Mutations in a minibinder against a DUF6966 domain-containing protein

The target is a DUF6966 domain-containing protein from Pseudomonadota.

Target sequence: MGPKTEELICVLDQLAAMLESDGDTHWSLWMRKARARLMDSDYSGIEYLQQAYGGMGSFNDLILGQSHDNGVLCWKPGHVELNERFDELRNKAAKLSDFIKRNT

Starting binder sequence: DIAEFFKYIYEYLYDIFQFLLKKVKDPEDRSDIRRIQQYLGKRFKSAIESFEASGSEEDKEEIIEILIEILEYIIEISQ

Folding the sequences together gives this model.
């Protein structure tokens, strides 16, 4: 397993934890499934991950830090910083997956 | 084909949206705008998938309505 794949596994772990903590079990599970394949040296995990970056209405558009308070959609405290970190990790995962695909 | 044309238009509008979003300085405004982008993107994805399956005029009209809404919102945030 190369150092870029190890780095991607770490990024996916951080994404999964962040998504789970924000209550997004769908994308958290997606990150965990991709991670599991890569842990097993199964490069289909790269293609699986890249399917999440499908443009409109996909993982690309996801914004975290929202909550429902008495039926009203509100921003959680610290949502700006949360999304800045989420954007960084999401972009890093995309770039690493691209690099690994091109060099495999 | 017409579905691929709609997707091309959406991608073009998405790029304009991202450009304008970078010029919005207030973090709360950026978050509110991104939330609307997410909503419209999800609506477009659902509509295009339905149209790809059905080919119906109703689905085509829904896609056009969504693209117009996106354009109207782009114009609004550019002012």
């Amino acid at each position: 397993m190369g150092p870029k794949t190890e780095e991607l596994i770490c990024v996916l772990d951080q994404l999964a934890a962040m998504l789970e903590s924000d209550g997004d079990t769908h994308w958290s599970l997606w990150m965990r499934k991709a991670r599991a394949r890569l842990m097993d040296s199964d490069y289909s995990g790269i293609e699986y991950l890249q399917q999440a970056y499908g443009g409109m209405g996909s993982f690309n558009d996801l914004i975290l830090g929202q909550s429902h308070d008495n039926g009203v959609l509100c921003w959680k405290p610290g949502h700006v910083e949360l999304n800045e970190r989420f954007d960084e990790l999401r972009n890093k995962a995309a770039k690493l997956s691209d690099f690994i695909k091109r060099n495999t | 084909d017409i579905a691929e044309f709609f997707k091309y238009i959406y991608e073009y509008l998405y790029d304009i949206f991202q450009f304008l979003l970078k010029k919005v300085k207030d973090p709360e405004d950026r978050s509110d705008i991104r939330r609307i982008q997410q909503y419209l993107g999800k609506r477009f994805k659902s509509a295009i998938e339905s149209f790809e399956a059905s080919g119906s005029e109703e689905d085509k009209e829904e896609i056009i309505e969504i693209l117009i809404e996106i354009l109207e919102y782009i114009i609004e945030i550019s002012q």

All structures and effects on binding described here are computed, and none has been measured.

1. The first design has aspartate in place of Glu11, which grazes target Gly55 and Met56, and glutamate in place of Arg35, which lies against target Gln66, Leu73 and Trp75. The binder bearing both is predicted to stick worse than the starting sequence, which remains the template, the best design so far. No reliable pose emerges, so contacts cannot explain the loss, though a carboxylate may be ill suited to the target's leucine and tryptophan.

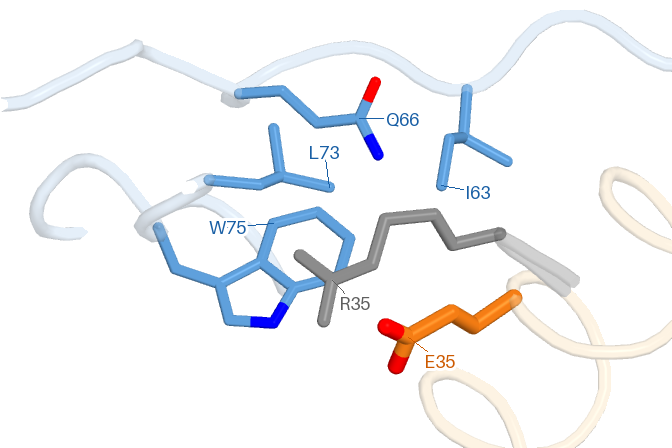
Glutamate (orange) in place of binder Arg35 (gray), with target Ile63, Gln66, Leu73 and Trp75 in blue. Throughout, dashed lines are the polar contacts of just the one model drawn; the text counts only contacts that most of the models share.

2. Isoleucine goes in place of Ser31, which rests on target Trp75 and hydrogen-bonds to target His79. For this binder, the mutation is predicted to hinder binding, and it is dropped. The complex cannot be modelled with confidence. Isoleucine has no hydroxyl to make the hydrogen bond, and its branched side chain may be too large for the site.

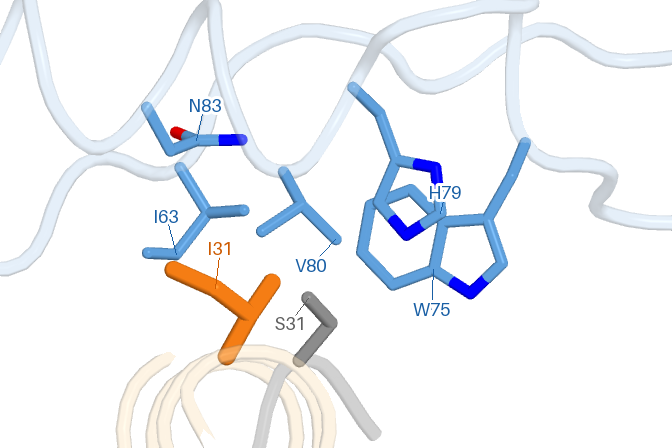
Isoleucine in place of binder Ser31, with target Trp75, His79, Val80 and Asn83.

3. This design has alanine in place of Pro27, which touches target Val80, and arginine in place of Lys45, which lies on target Met56 and Gly57. With both mutations, computed binding stays about level, and the template is unchanged. Ala27 still meets Val80, Arg45 keeps only Gly57, and binder Glu28 reaches target Trp75. Neither original side chain appears essential.

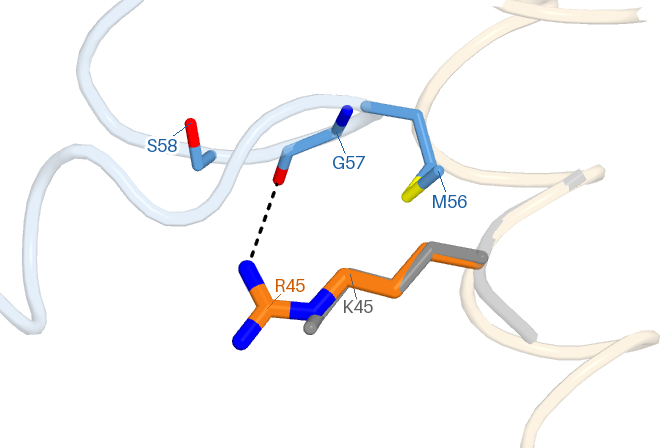
Arginine in place of binder Lys45, with target Met56, Gly57 and Ser58.

4. Alanine goes in place of Arg35, and histidine in place of Gln38. The arginine lies along target Gln66, Leu73 and Trp75, while the glutamine touches target Asp61 and Leu62 and hydrogen-bonds to the backbone of Ile63. Modelled in complex with the target, this variant is seemingly a far stronger binder, and it becomes the template. Ala35 retains contact with Trp75. His38 fits against the target loop at Gly57, Ser58, Asp61 and Leu62, with a hydrogen bond to Asp61. Binder Lys42 now meets Gly57, and binder Lys45 bonds to the backbone of target Gly54. A flat, polar ring plausibly suits this loop, although the two mutations are not separated here.

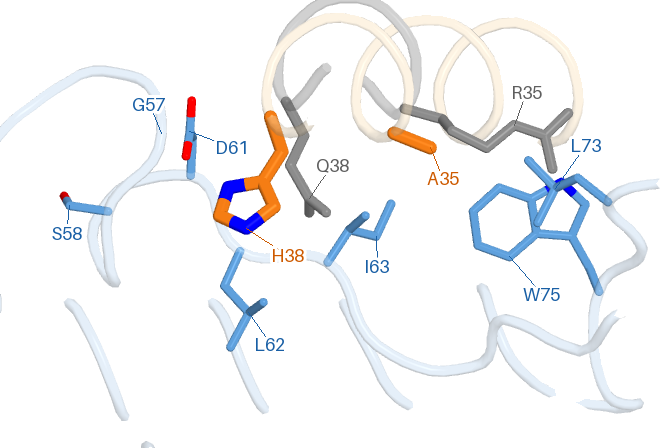
Histidine in place of binder Gln38 and alanine in place of Arg35, with target Gly57, Ser58, Asp61, Leu62 and Trp75.

5. This design has alanine in place of Ser31, glycine in place of Ala35 and leucine in place of Gln37. Ser31 bonds to target His79, both it and Ala35 touch target Trp75, and Gln37 rests on target Met56. Together the changes sharply decrease predicted affinity, and none is kept. No dependable pose is available to apportion the loss. Removing the serine hydroxyl and the alanine methyl may loosen the hold around His79 and Trp75.

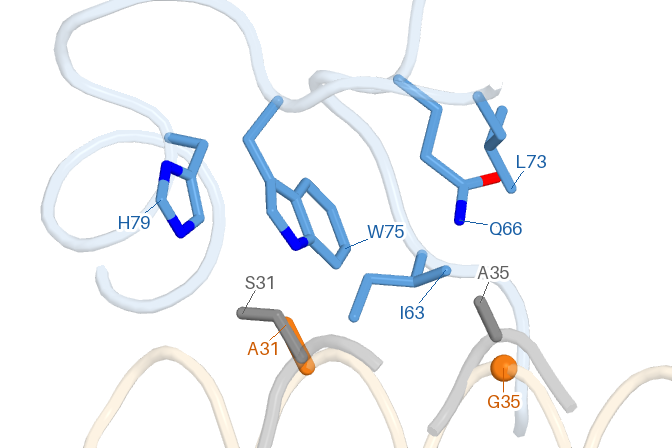
Alanine in place of binder Ser31 and glycine in place of Ala35, with target Leu73, Trp75 and His79.

6. Glycine goes in place of Gln37, removing a side chain that leans on target Met56. The predicted effect on binding is favorable, and this design becomes the template. Gly37 only skims target Met56 and Asp61, while binder Tyr14 gains contact with target Gly55. The vacated space may let the target loop settle closer to the binder's first helix.

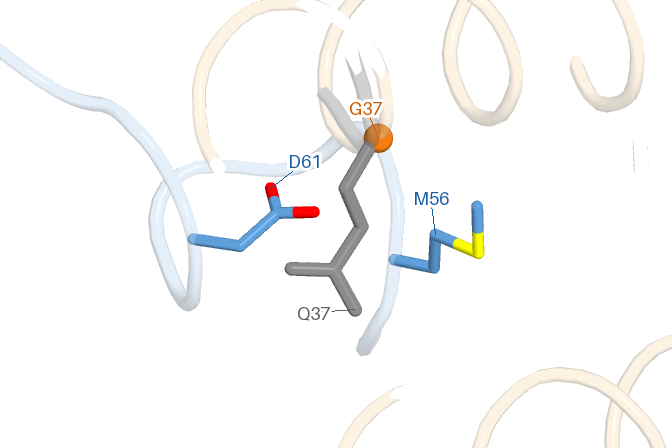
Glycine in place of binder Gln37, with target Met56 and Asp61.

7. Isoleucine goes in place of Gly37, and phenylalanine in place of Leu40. Both old residues graze target Met56, and Gly37 also brushes target Asp61. The binder bearing this pair is expected to stick worse than the template, which stands. Ile37 hardly meets Asp61, and Phe40 makes no lasting target contact. Binder Tyr10 loses its hydrogen bond to the Met56 backbone, and binder Tyr14 and Lys45 part from target Gly55 and Gly57, respectively. The added bulk may displace the loop.

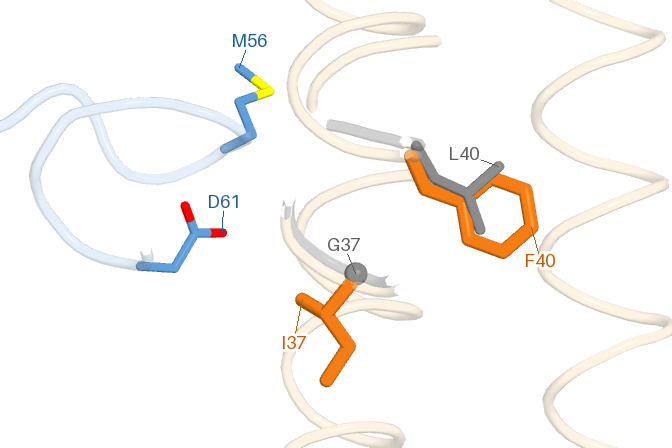
Isoleucine in place of binder Gly37 and phenylalanine in place of Leu40, with target Met56 and Asp61.

8. This design has glutamate in place of Tyr14, arginine in place of Pro27 and glycine in place of Asp32. Tyr14 covers target Gly55 and Met56, Pro27 touches target Val80, and Asp32 hydrogen-bonds to target Trp75. In the prediction, the combination greatly hinders binding, and it is discarded. Glu14 bonds to the Met56 backbone and Arg27 forms a salt bridge with target Glu84, but Gly32 scarcely reaches Trp75. Target His79 now bonds to binder Glu28 instead of Ser31. The new polar pairs may not repay the loss of an aromatic ring and older hydrogen bonds, and glycine may loosen the helix.

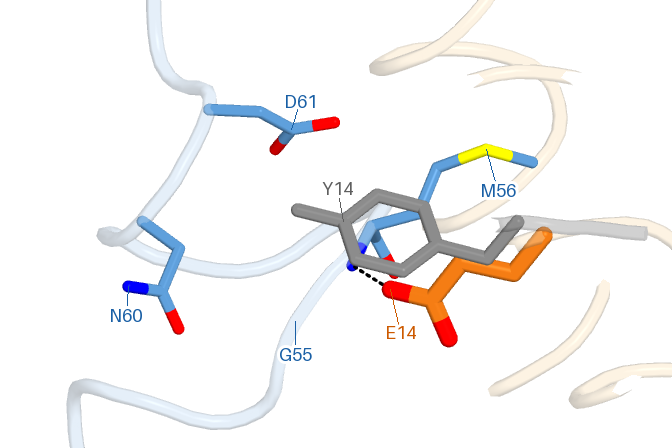
Glutamate in place of binder Tyr14, with target Gly55, Met56, Asn60 and Asp61.

9. Leucine goes in place of Tyr10, phenylalanine in place of Tyr14 and leucine in place of Lys60. Tyr10 touches target Met56 and bonds to its backbone, Tyr14 covers target Gly55 and Met56, and Lys60 has no consistent target contact. With these mutations, computed binding goes up, and all three enter the template. Leu10 lies against Met56, their backbones joined by a hydrogen bond. Phe14 extends its reach to target Asn60 and Asp61, binder Leu13 and Phe17 close on Met56, and Leu60 remains uninvolved. A more hydrophobic enclosure probably suits the methionine.

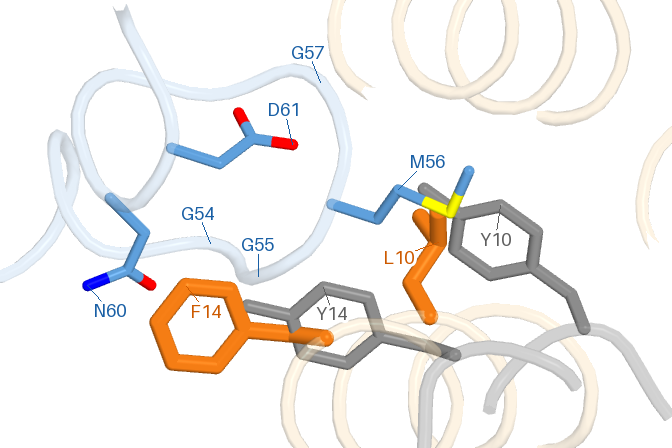
Phenylalanine in place of binder Tyr14 and leucine in place of Tyr10, with target Gly55, Met56, Asn60 and Asp61.

10. Tyrosine returns in place of Leu10, which holds target Met56 through packing and a backbone hydrogen bond. The change decreases the binder's predicted affinity, so leucine stays. Tyr10 touches target Gly55 and Met56 and bonds to the Met56 backbone, but binder Ile70 loses Met56 and binder Lys45 loses target Gly57. This single reversal shows that leucine contributes in its own right, perhaps because its smaller size lets neighboring residues approach the loop.

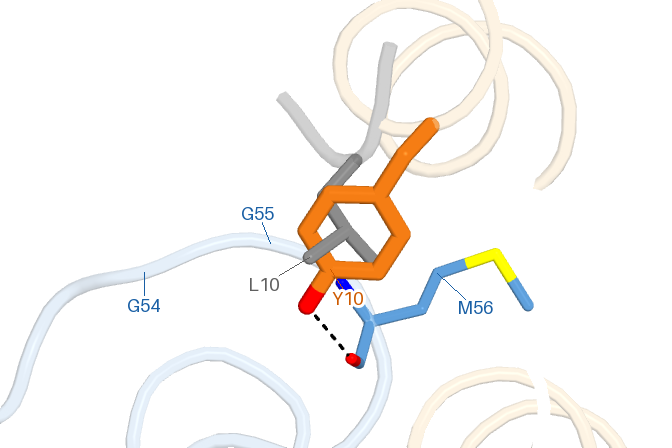
Tyrosine in place of binder Leu10, with target Gly54, Gly55 and Met56.

11. Methionine goes in place of Arg34, and tyrosine in place of Lys42. Arg34 lies on target Ile63 and forms a salt bridge with target Asp87, close to the like charge of target Arg90. Lys42 touches target Gly57. The computed effect on binding is detrimental, and the template stands. Met34 keeps only Ile63, and Tyr42 merely brushes Gly57. Binder His38 gains a bond to the backbone of target Ser58, but binder Leu13 and Phe14 lose target Met56 and Asp61, respectively. The missing salt bridge is a likely cause, though the tyrosine may contribute.

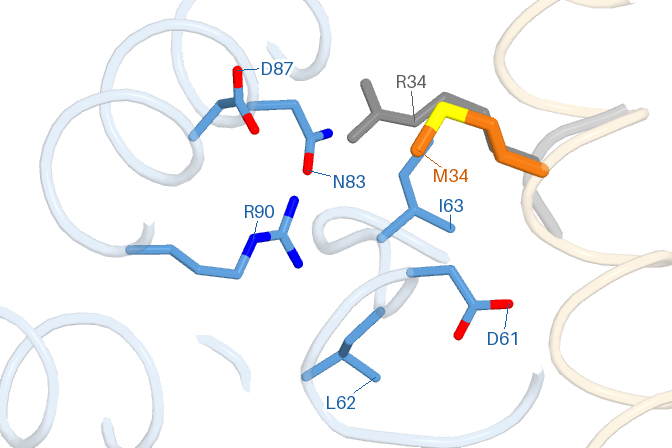
Methionine in place of binder Arg34, with target Ile63, Asp87 and Arg90.

12. Methionine goes in place of His38, which spans target Gly57, Ser58, Asp61 and Leu62 and hydrogen-bonds to Asp61. The binder bearing it is predicted to stick far worse than the template, so histidine stays. Met38 touches target Asp61, Leu62 and Ile63, giving up Gly57, Ser58 and the hydrogen bond. A flexible, nonpolar chain apparently cannot match the shape and polarity of the imidazole ring.

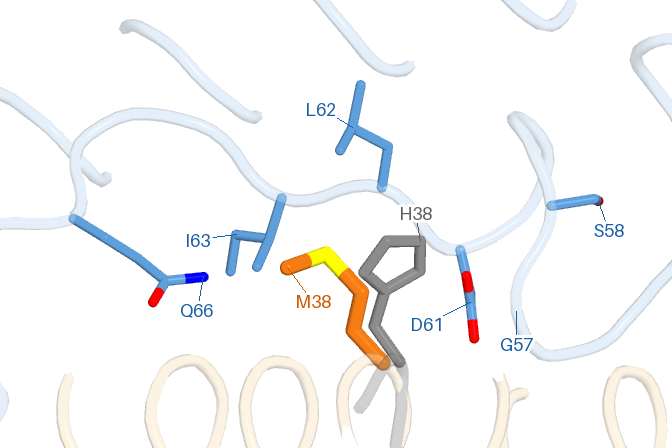
Methionine in place of binder His38, with target Gly57, Ser58, Asp61, Leu62 and Ile63.

13. Methionine in place of His38 is joined by tyrosine in place of Phe14 and glutamine in place of Lys42. All three old residues meet the target loop: His38 bonds to Asp61, Phe14 covers Gly55, Met56, Asn60 and Asp61, and Lys42 touches Gly57. The set is predicted to hinder binding severely and is not kept. Met38 again lacks the hydrogen bond, Tyr14 loses Met56, and Gln42 only grazes Gly57. The methionine could account for a large loss alone, leaving the other effects uncertain.

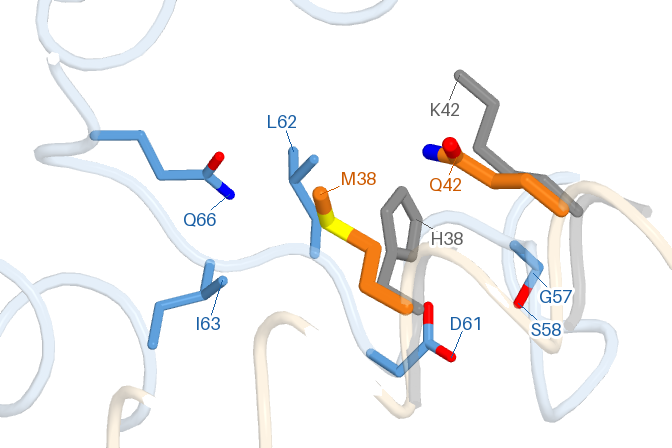
Methionine in place of binder His38 and glutamine in place of Lys42, with target Gly57, Ser58, Asp61 and Leu62.

14. Leucine goes in place of both Asp32 and Arg34, and tyrosine in place of Leu40. Asp32 bonds to target Trp75, Arg34 engages target Ile63 and Asp87, and Leu40 skims target Met56. With these mutations, predicted binding falls steeply, and the template is retained. Leu34 keeps Ile63 without the salt bridge, Leu32 loses the hydrogen bond, and Tyr40 remains marginal. Binder Leu13 and Ile70 leave Met56, and binder Lys45 leaves target Gly57. Lost polar pairing and looser packing probably combine.

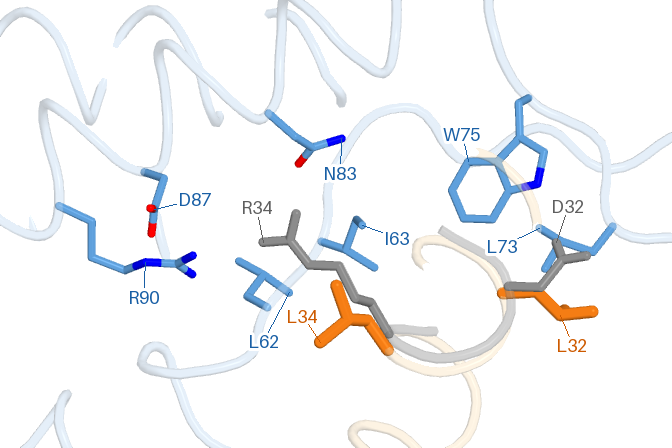
Leucine in place of binder Arg34 and Asp32, with target Ile63, Leu73, Trp75, Asp87 and Arg90.

15. This design has isoleucine in place of Asp32, which bonds to target Trp75, and asparagine in place of Gly37, which brushes target Met56 and Asp61. Modelled with the target, the variant seems to bind about as well as the template, which stays. Ile32 only grazes Trp75, and Asn37 keeps the same faint contacts as glycine. Unless the mutations offset each other, the bond to Trp75 is dispensable and position 37 accepts a small polar residue.

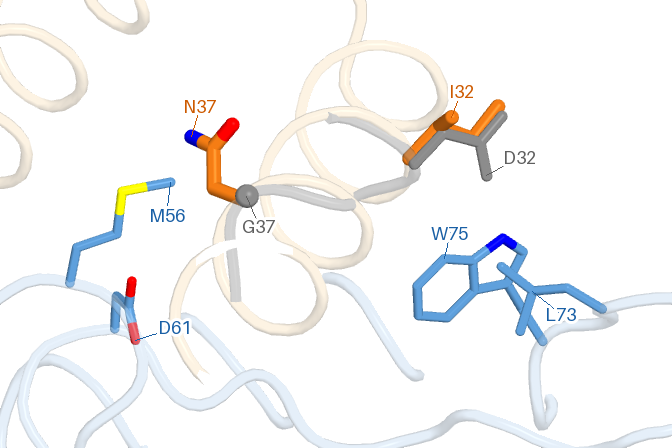
Asparagine in place of binder Gly37 and isoleucine in place of Asp32, with target Met56, Asp61, Leu73 and Trp75.

16. Lysine goes in place of Arg34, threonine in place of Gly37 and methionine in place of His38. Arg34 engages target Ile63 and Asp87, Gly37 skims target Met56 and Asp61, and His38 lies along the loop, bonded to Asp61. The changes greatly decrease computed affinity and are dropped. Lys34 keeps Ile63 but forms no salt bridge, and Thr37 touches the loop only lightly. Met38 meets the same residues as histidine without the hydrogen bond, which suggests that packing alone is insufficient, though the three effects cannot be separated.

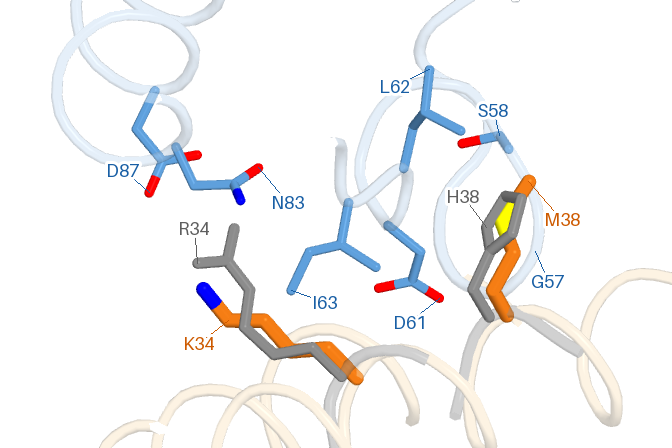
Methionine in place of binder His38 and lysine in place of Arg34, with target Gly57, Ser58, Asp61, Ile63 and Asp87.

The best design overall is design 9, which has a confidently modelled interface and is predicted to bind far better than the starting binder. It carries leucine in place of Tyr10, phenylalanine in place of Tyr14, alanine in place of Arg35, glycine in place of Gln37, histidine in place of Gln38 and leucine in place of Lys60.

Final binder sequence: DIAEFFKYILEYLFDIFQFLLKKVKDPEDRSDIRAIGHYLGKRFKSAIESFEASGSEEDLEEIIEILIEILEYIIEISQ

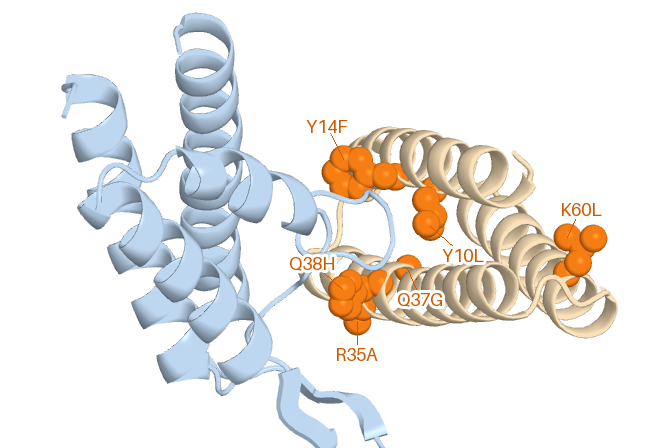
The whole final complex, with the target in pale blue, the binder in pale orange and the side chains that differ from the start as orange spheres.

The predictions favor a binder that holds the target loop from Gly55 to Ile63 in two ways. Hydrophobic side chains, here binder Leu10, Leu13, Phe14, Phe17 and Ile70, surround target Met56, with leucine preferred to tyrosine at position 10. Histidine at binder position 38 lies along the loop and hydrogen-bonds to target Asp61. Beside it, position 37 does better with glycine than glutamine, and asparagine appears tolerated.

Further along the interface, the predictions favor serine at binder position 31, against target Trp75 and His79. On the evidence of combined mutations, they also favor arginine at 34 to reach target Asp87 and alanine at 35 beside Trp75. Binder positions 27, 32 and 45 appear more permissive. The predictions weigh against methionine at 38 and isoleucine at 31 and, less certainly, against glutamate at 14 or 35, added bulk at 37 and 40, and replacements at 34 that give up the salt bridge.